Interviewer: A tyrosine sits midway along the strand where this 63-residue minibinder meets its target, nitrogen regulatory protein P-II from Rhodospirillaceae.

The target sequence: MANLYPEKLITIITTSMLEERLVRVFHERGTSGYTIVPARGAGSRGEQTGMDFDANILVKVVLPADRMDPVLGDLKRLIGQGHHLTIYVGDVAVIRPEKFTKPFGA

The starting binder: NPGPLKRYRLRVEIFQPGKEPRVLDVIVDAVDSDDAQQRLIREYFGDFTGSLLIIITDIEEIQ

Here is the predicted structure of the unmutated complex.
């Protein structure tokens, strides 16, 4: 029987140049999955005509609330280093088989 | 058509570089809590030009 779990959704909008560093954050913090897609928006920095060399990515990560703080800490550090990131944290409900909730390293 | 609007209080923590972290309550009329979160995100996302971290820490339907 599947259970419904309350979890956190972290949404990140930033430059594609940070993709590799974000993946490293997720791996180091034991996050099992994330989605990264190209992103465009009317409010993106640097309105472009012709050639556009600044590409944005949208990243979504779902994780349990007790694993959120280390990830947010790493993201805040990137912001403190001067990187431009927009980050939202909200609530979602996730259907999980119990055996998929085992954390890495446990 | 969307259902009737309900009133939600969302507690939000906001982190911006160079500013003290802020905690505030935002009142949002929405059809459900997911809609309330999305409306909140749109309001804070559309006007910001710098780095921003928004954490919704509590959502409560009121009235």
């Amino acid at each position: 029987m599947a259970n419904l779990y309350p979890e956190k959704l972290i949404t990140i909008i930033t430059t594609s140049m940070l993709e590799e560093r974000l993946v490293r954050v997720f791996h180091e913090r034991g996050t099992s999955g994330y989605t990264i897609v190209p992103a465009r928006g009317a409010g993106s920095r640097g309105e472009q005509t012709g050639m556009d060399f600044d590409a944005n990515i949208l990243v979504k990560v779902v994780l349990p609330a007790d694993r959120m703080d280390p990830v947010l800490g790493d993201l805040k550090r990137l912001i403190g280093q001067g990187h431009h990131l927009t980050i939202y944290v909200g609530d979602v409900a996730v259907i999980r088989p119990e055996k998929f909730t085992k954390p890495f390293g446990a | 058509n969307p259902g009737p609007l309900k009133r939600y209080r969302l507690r939000v923590e906001i982190f911006q570089p160079g500013k003290e972290p802020r905690v505030l309550d935002v009142i949002v009329d929405a059809v459900d809590s997911d809609d309330a979160q999305q409306r909140l995100i749109r309001e804070y996302f559309g006007d910001f030009t710098g780095s921003l971290l928004i954490i919704i820490t509590d959502i409560e339907e009121i009235q």

How do they meet?

Designer: Structures and binding effects alike are computed, not measured, and may be mistaken. The binder's third strand pairs with the target's strand from Leu85 to Val89, which includes that tyrosine, Tyr88. The binder's helix lies against the tyrosine ring, while its first strand reaches target helix residues Lys76 and Ile79.

Interviewer: The first trial gives the binder Phe15→Leu, Thr49→Trp, Gly50→Leu and Leu52→Tyr. What happens?

Designer: Phe15 rests on target Lys76 and Ile79, loop residues Thr49 and Gly50 graze the target, and Leu52 pairs with its strand. The variant is predicted to bind more weakly. It has no reliable pose, so the cause is unclear.

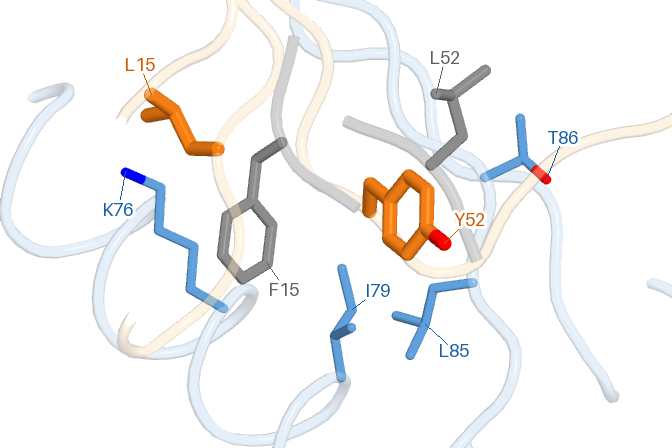
Phe15→Leu and Leu52→Tyr near target Lys76, Ile79, Leu85 and Thr86, with old side chains gray, new ones orange and target residues blue. Each close-up shows one of several predicted models, with close polar atoms joined by dashes; the text counts only contacts that most of the models share.

Interviewer: And Phe15→Leu with Gly50→Lys and Ile59→Leu?

Designer: Besides Phe15's helix contacts, Gly50 brushes target His84 and Thr86, and Ile59 target Asp91. Predicted affinity is lower. No clear pose emerges, though both trials replace Phe15 and Gly50, suggesting the ring or the flexible glycine matters.

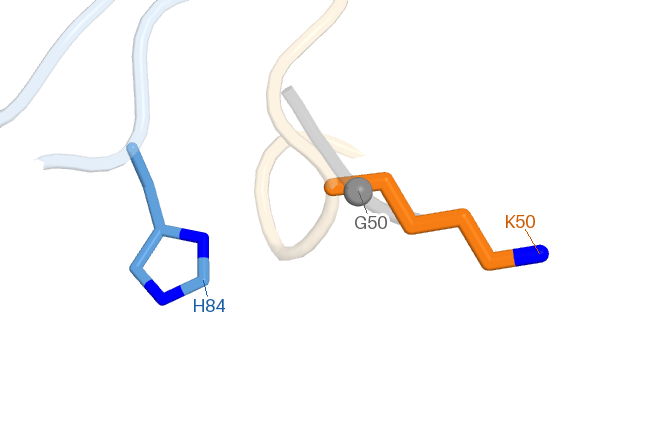
Gly50→Lys beside target His84.

Interviewer: What about Gln37→Ala, Arg39→Lys and Ile55→Thr?

Designer: In the helix, Gln37 hydrogen-bonds to target Asp91's backbone and Arg39 has no lasting contact; strand residue Ile55 touches target Leu72 and Val89. By the model, binding is far less likely. Shedding a hydrogen bond and hydrophobic surface could contribute, but no dependable structure shows it.

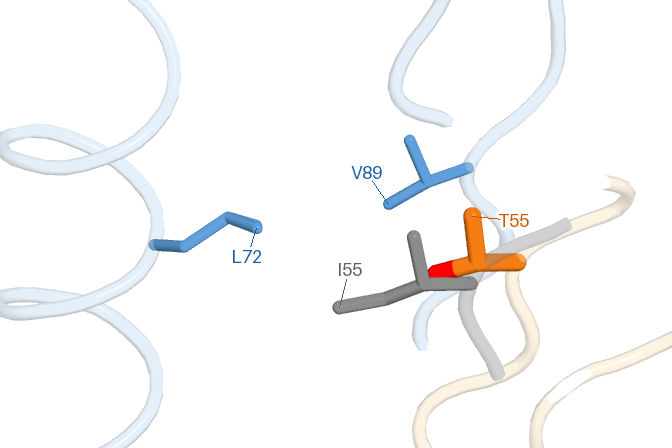
Ile55→Thr beside target Leu72 and Val89.

Interviewer: Ile41→Tyr with Ile54→Phe?

Designer: Both isoleucines lean on target Tyr88, one from the helix, one from the pairing strand. This is predicted to destabilize the complex greatly. Placement becomes uncertain, perhaps because the added rings crowd that tyrosine.

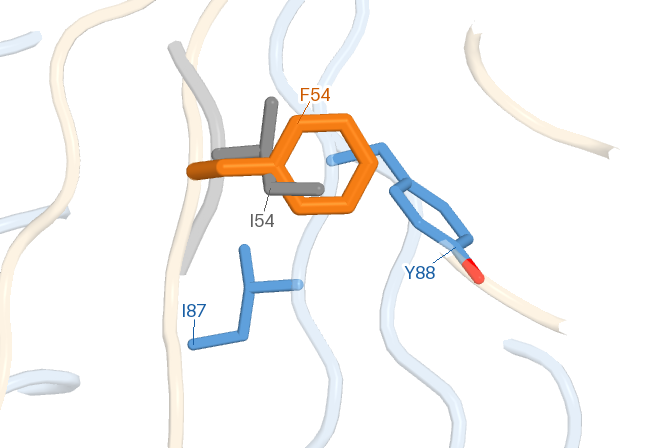
Ile54→Phe beside target Ile87 and Tyr88.

Interviewer: Suppose Gln37→Ala and Ile55→Thr come with Ser33→Leu?

Designer: Gln37 and Ile55 have the contacts just described, while helix residue Ser33 has no steady partner. This is predicted to bind more tightly and becomes the working design. The binder shifts: Ala37 meets target Tyr88, Thr55 keeps target Val89, and Leu33 grazes target Asp91. Binder Asp34 gains a salt bridge to target Lys60 and a hydrogen bond to Tyr88, plausibly explaining the gain. The same two mutations can thus fare differently in different company.

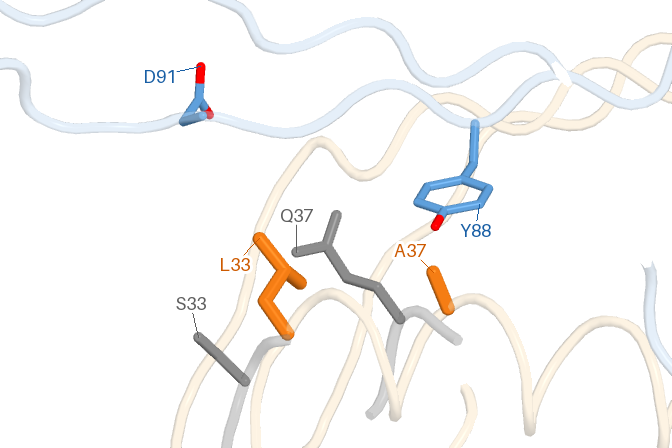
Gln37→Ala and Ser33→Leu near target Tyr88 and Asp91.

Interviewer: How about Phe15→Tyr, Asp47→Asn and Phe48→Ala?

Designer: Only Phe15 steadily touches the target, at Lys76 and Ile79. Predicted affinity is much lower. No trustworthy pose remains; the hydroxyl may fit poorly, or Phe48 may support the binder's own loop.

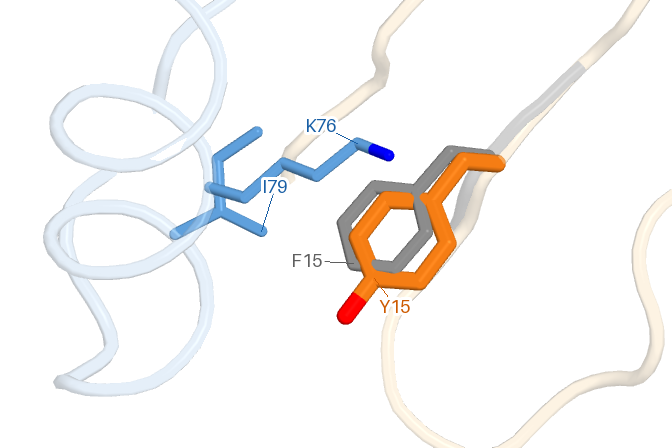
Phe15→Tyr beside target Lys76 and Ile79.

Interviewer: Asp34→Glu, Ala37→Val, Arg42→Gln and Leu53→Trp?

Designer: Asp34 holds target Lys60 and, with Ala37, target Tyr88. Arg42 skims target Gly43, and Leu53 lies against target Lys76 and Ile87. The set is predicted to be very harmful. The pose is unresolved, possibly because the larger side chains overfill the interface.

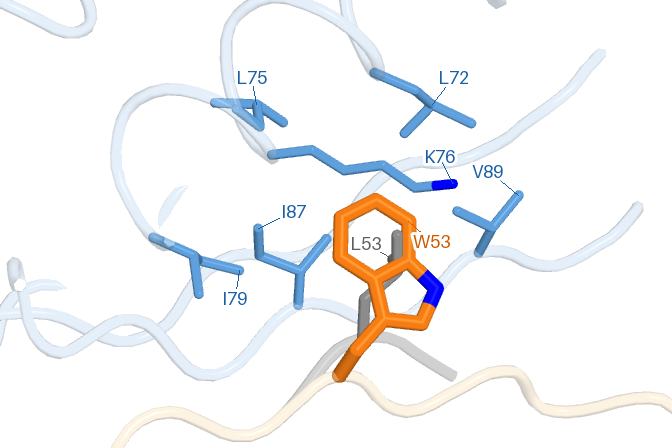
Leu53→Trp among target Leu72, Lys76, Ile79, Ile87 and Val89.

Interviewer: What of Gln38→Leu, Arg42→Gln, Ser51→Thr and Ile56→Pro?

Designer: Gln38 hydrogen-bonds to target Tyr88, and Arg42 is peripheral. Ser51 bonds to the target backbone at His83 and Leu85, as Ile56 does at Val89. This is predicted to bind far more weakly. Thr51 keeps its bonds, but Leu38 loses contact and the binder shifts. Proline lacks an amide hydrogen, which probably explains the broken pairing with target Val89.

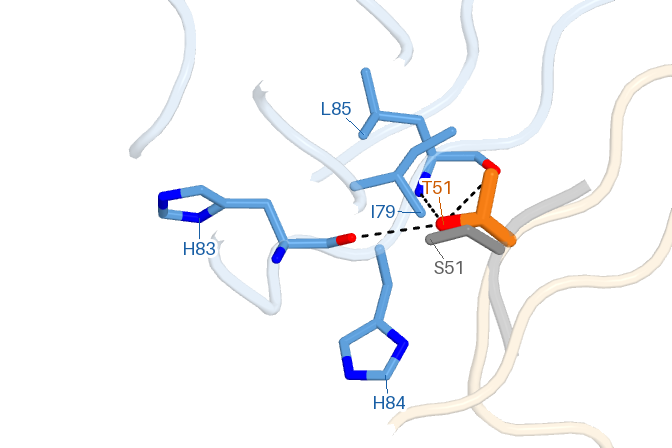
Ser51→Thr near target Ile79, His83, His84 and Leu85.

Interviewer: And Leu53→Phe with Ile59→Leu?

Designer: Leu53 touches target Lys76 and Ile87; Ile59 now has no steady contact. Predicted affinity is much higher, and both mutations enter the working design. Phe53 additionally reaches target Leu72 and Val89. The pose shifts, giving up some contacts while binder Glu13 gains a salt bridge to target Lys76. Fuller packing or that bridge may help, but neither mutation is tested alone.

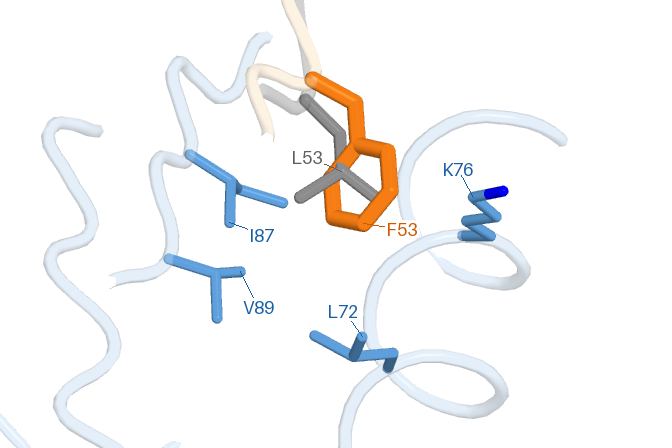
Leu53→Phe among target Leu72, Lys76, Ile87 and Val89.

Interviewer: What about Asn1→Gly, Arg9→His, Gln16→Glu and Phe53→Leu?

Designer: Only Phe53 engages the target, in the patch just described. The combination is predicted to be helpful and is carried forward. Leu53 keeps target Lys76 and Ile87 but gives up the other contacts, so the interface doesn't explain the gain. The ring appears dispensable here.

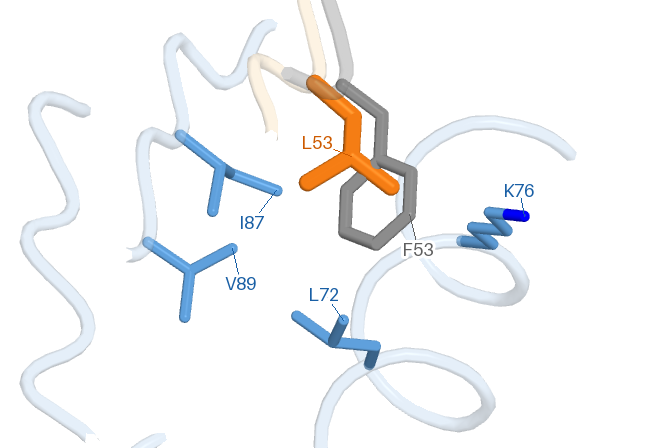
Phe53→Leu among target Leu72, Lys76, Ile87 and Val89.

Interviewer: Ala37→Val, Ser51→Val, Leu52→Ile and Leu53→Thr?

Designer: Ala37 meets target Tyr88, Ser51 and Leu52 bond to the target backbone, and Leu53 touches target Lys76 and Ile87. The model makes binding much less likely. It offers no firm pose, but losing serine's hydroxyl and leucine's hydrophobic reach could both cost.

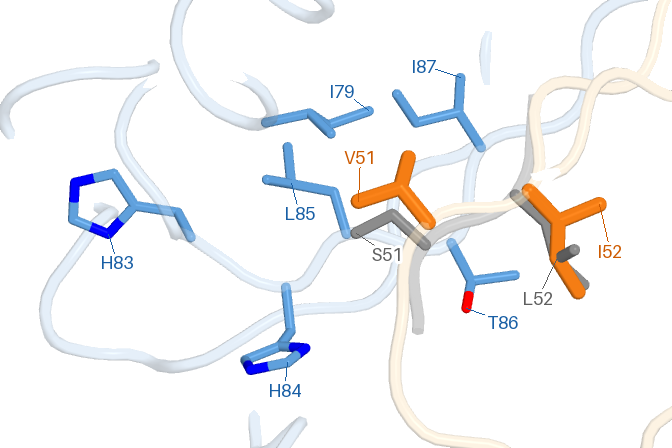
Ser51→Val and Leu52→Ile near target Ile79 and His83 through Ile87.

Interviewer: How do Asp34→Gln, Asp47→Glu, Leu52→Phe and Ile56→Glu fare?

Designer: Asp34 bridges to target Lys60, Asp47 brushes target Arg45, and Leu52 and Ile56 pair with the target strand, Ile56 also covering its Tyr88. They are predicted to destabilize the complex severely. Pairing survives and Phe52 reaches target Thr86, but Gln34 loses the salt bridge and Glu56 sits near target Asp91. Lost attraction and added repulsion are likely causes.

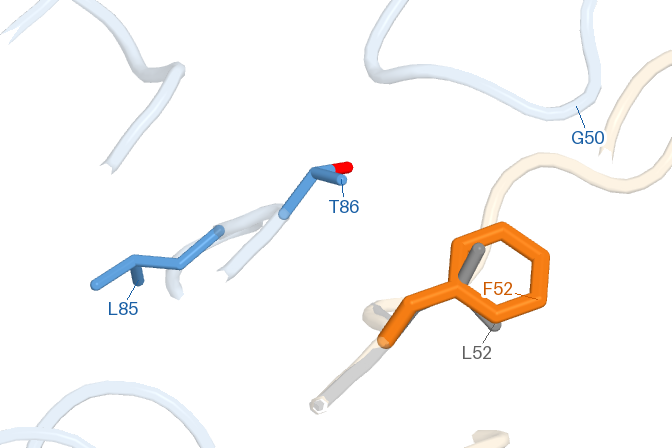
Leu52→Phe near target Gly50, Leu85 and Thr86.

Interviewer: Glu13→Asp with Ile54→Lys?

Designer: Glu13 pairs with target Lys76, and Ile54 rests on target Tyr88. Predicted affinity is far lower. With no settled pose, I can only infer that aspartate reaches too short or that lysine's charge suits a hydrophobic contact poorly.

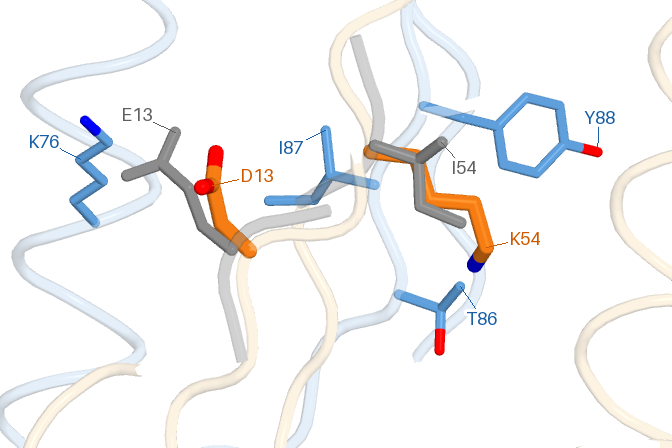
Ile54→Lys and Glu13→Asp near target Lys76, Thr86, Ile87 and Tyr88.

Interviewer: And Phe15→Leu, Gly46→Asn and Ile54→Val?

Designer: Phe15 now touches target Ile79, Ile54 target Tyr88, and loop residue Gly46 nothing steadily. This is predicted to bind more weakly. Leu15 and Val54 keep the same partners, so the contacts give no clear reason; smaller side chains may cover them less fully.

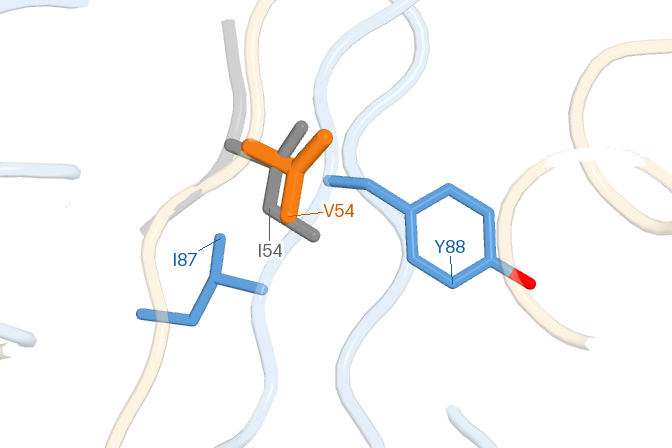
Ile54→Val beside target Ile87 and Tyr88.

Interviewer: What about Asp34→Asn, Leu52→Thr and Thr55→Val?

Designer: Asp34 holds target Lys60 and Tyr88, Leu52 pairs with target Leu85 and Ile87, and Thr55 touches target Val89. These mutations are predicted to be very harmful. No convincing pose forms; neutral asparagine cannot make the salt bridge, which may contribute.

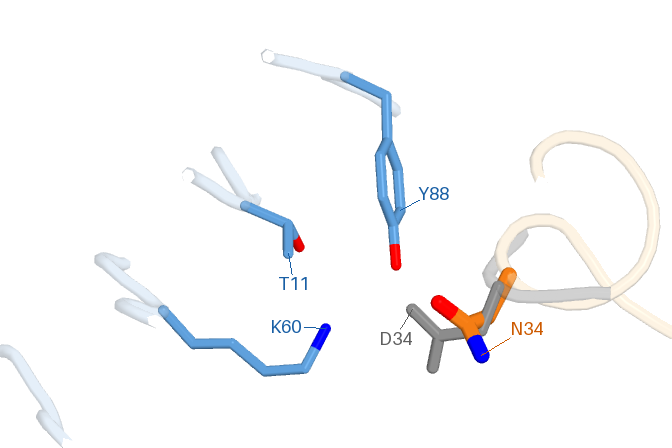
Asp34→Asn near target Thr11, Lys60 and Tyr88.

Interviewer: Leu33→Asn, Asp34→Glu and Ser51→Asp?

Designer: Leu33 now rests on target Gly90, Asp34 bridges to target Lys60, and Ser51 bonds to the target backbone. Binding is far less likely, by the model. The geometry is uncertain, but glutamate may be too long, and aspartate cannot donate hydrogen bonds as serine does.

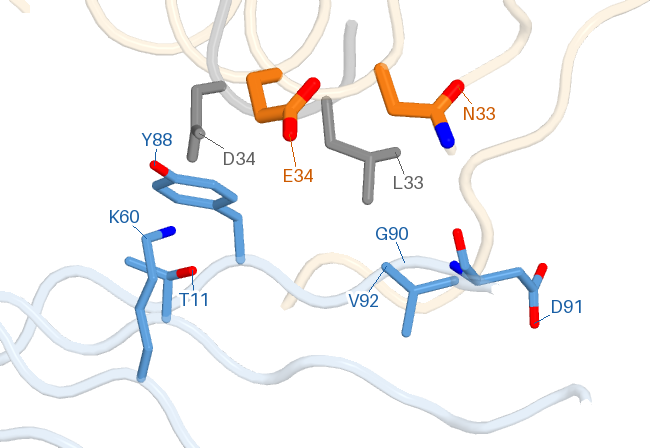
Asp34→Glu and Leu33→Asn near target Lys60, Tyr88, Gly90 and Asp91.

Interviewer: And Glu13→Asp, Phe15→Trp, Leu33→His and Thr55→Val?

Designer: The old residues touch target Lys76, Ile79, Gly90 and Val89, respectively. The variant is predicted to bind much more weakly. Trp15 and Val55 still pack, but Asp13 and His33 disengage, and binder Asp34 loses target Lys60 and Tyr88. Extra packing elsewhere apparently cannot replace the salt bridges.

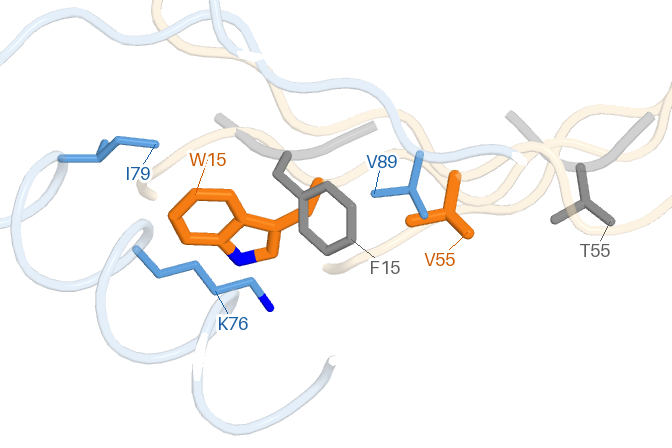
Phe15→Trp and Thr55→Val near target Lys76, Ile79 and Val89.

Interviewer: Which design comes out best?

Designer: The predictions favor the working design from the tenth trial, far ahead of the start. It carries Asn1→Gly, Arg9→His, Gln16→Glu, Ser33→Leu, Gln37→Ala, Ile55→Thr and Ile59→Leu.

Its sequence: GPGPLKRYHLRVEIFEPGKEPRVLDVIVDAVDLDDAAQRLIREYFGDFTGSLLITITDLEEIQ

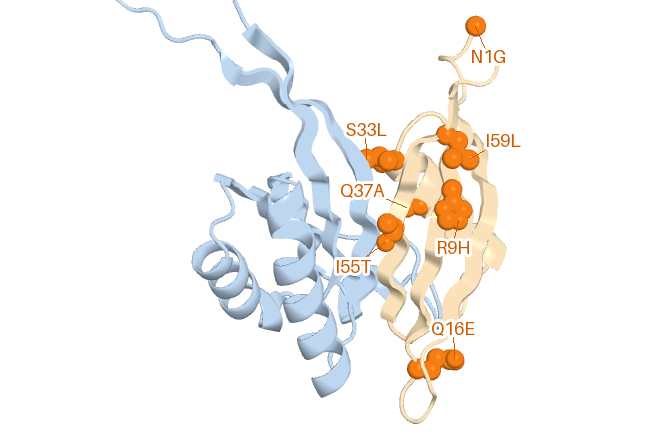
The final complex, target pale blue and binder pale orange, with side chains that differ from the start as orange spheres.

Interviewer: So what does this target want from a binder?

Designer: The predictions favor a strand whose positions 52, 54 and 56 pair with the backbone of target Leu85, Ile87 and Val89. They favor surrounding target Tyr88 with hydrophobic Ile54 and Ile56 and a small Ala37, with Leu33 nearby on target Gly90. Toward the target's helix, they favor Phe15, leucine or phenylalanine at 53, and a small hydrogen-bond donor at 51. Two acids complete the interface: Asp34 for target Lys60 and Tyr88, and the longer Glu13 for target Lys76.

Because the mutations come in groups, each preference is an inference. The predictions disfavor variants that resize those acids, neutralize Asp34, put proline in the pairing strand, add charge at 54 or 56, or crowd target Tyr88 with larger side chains.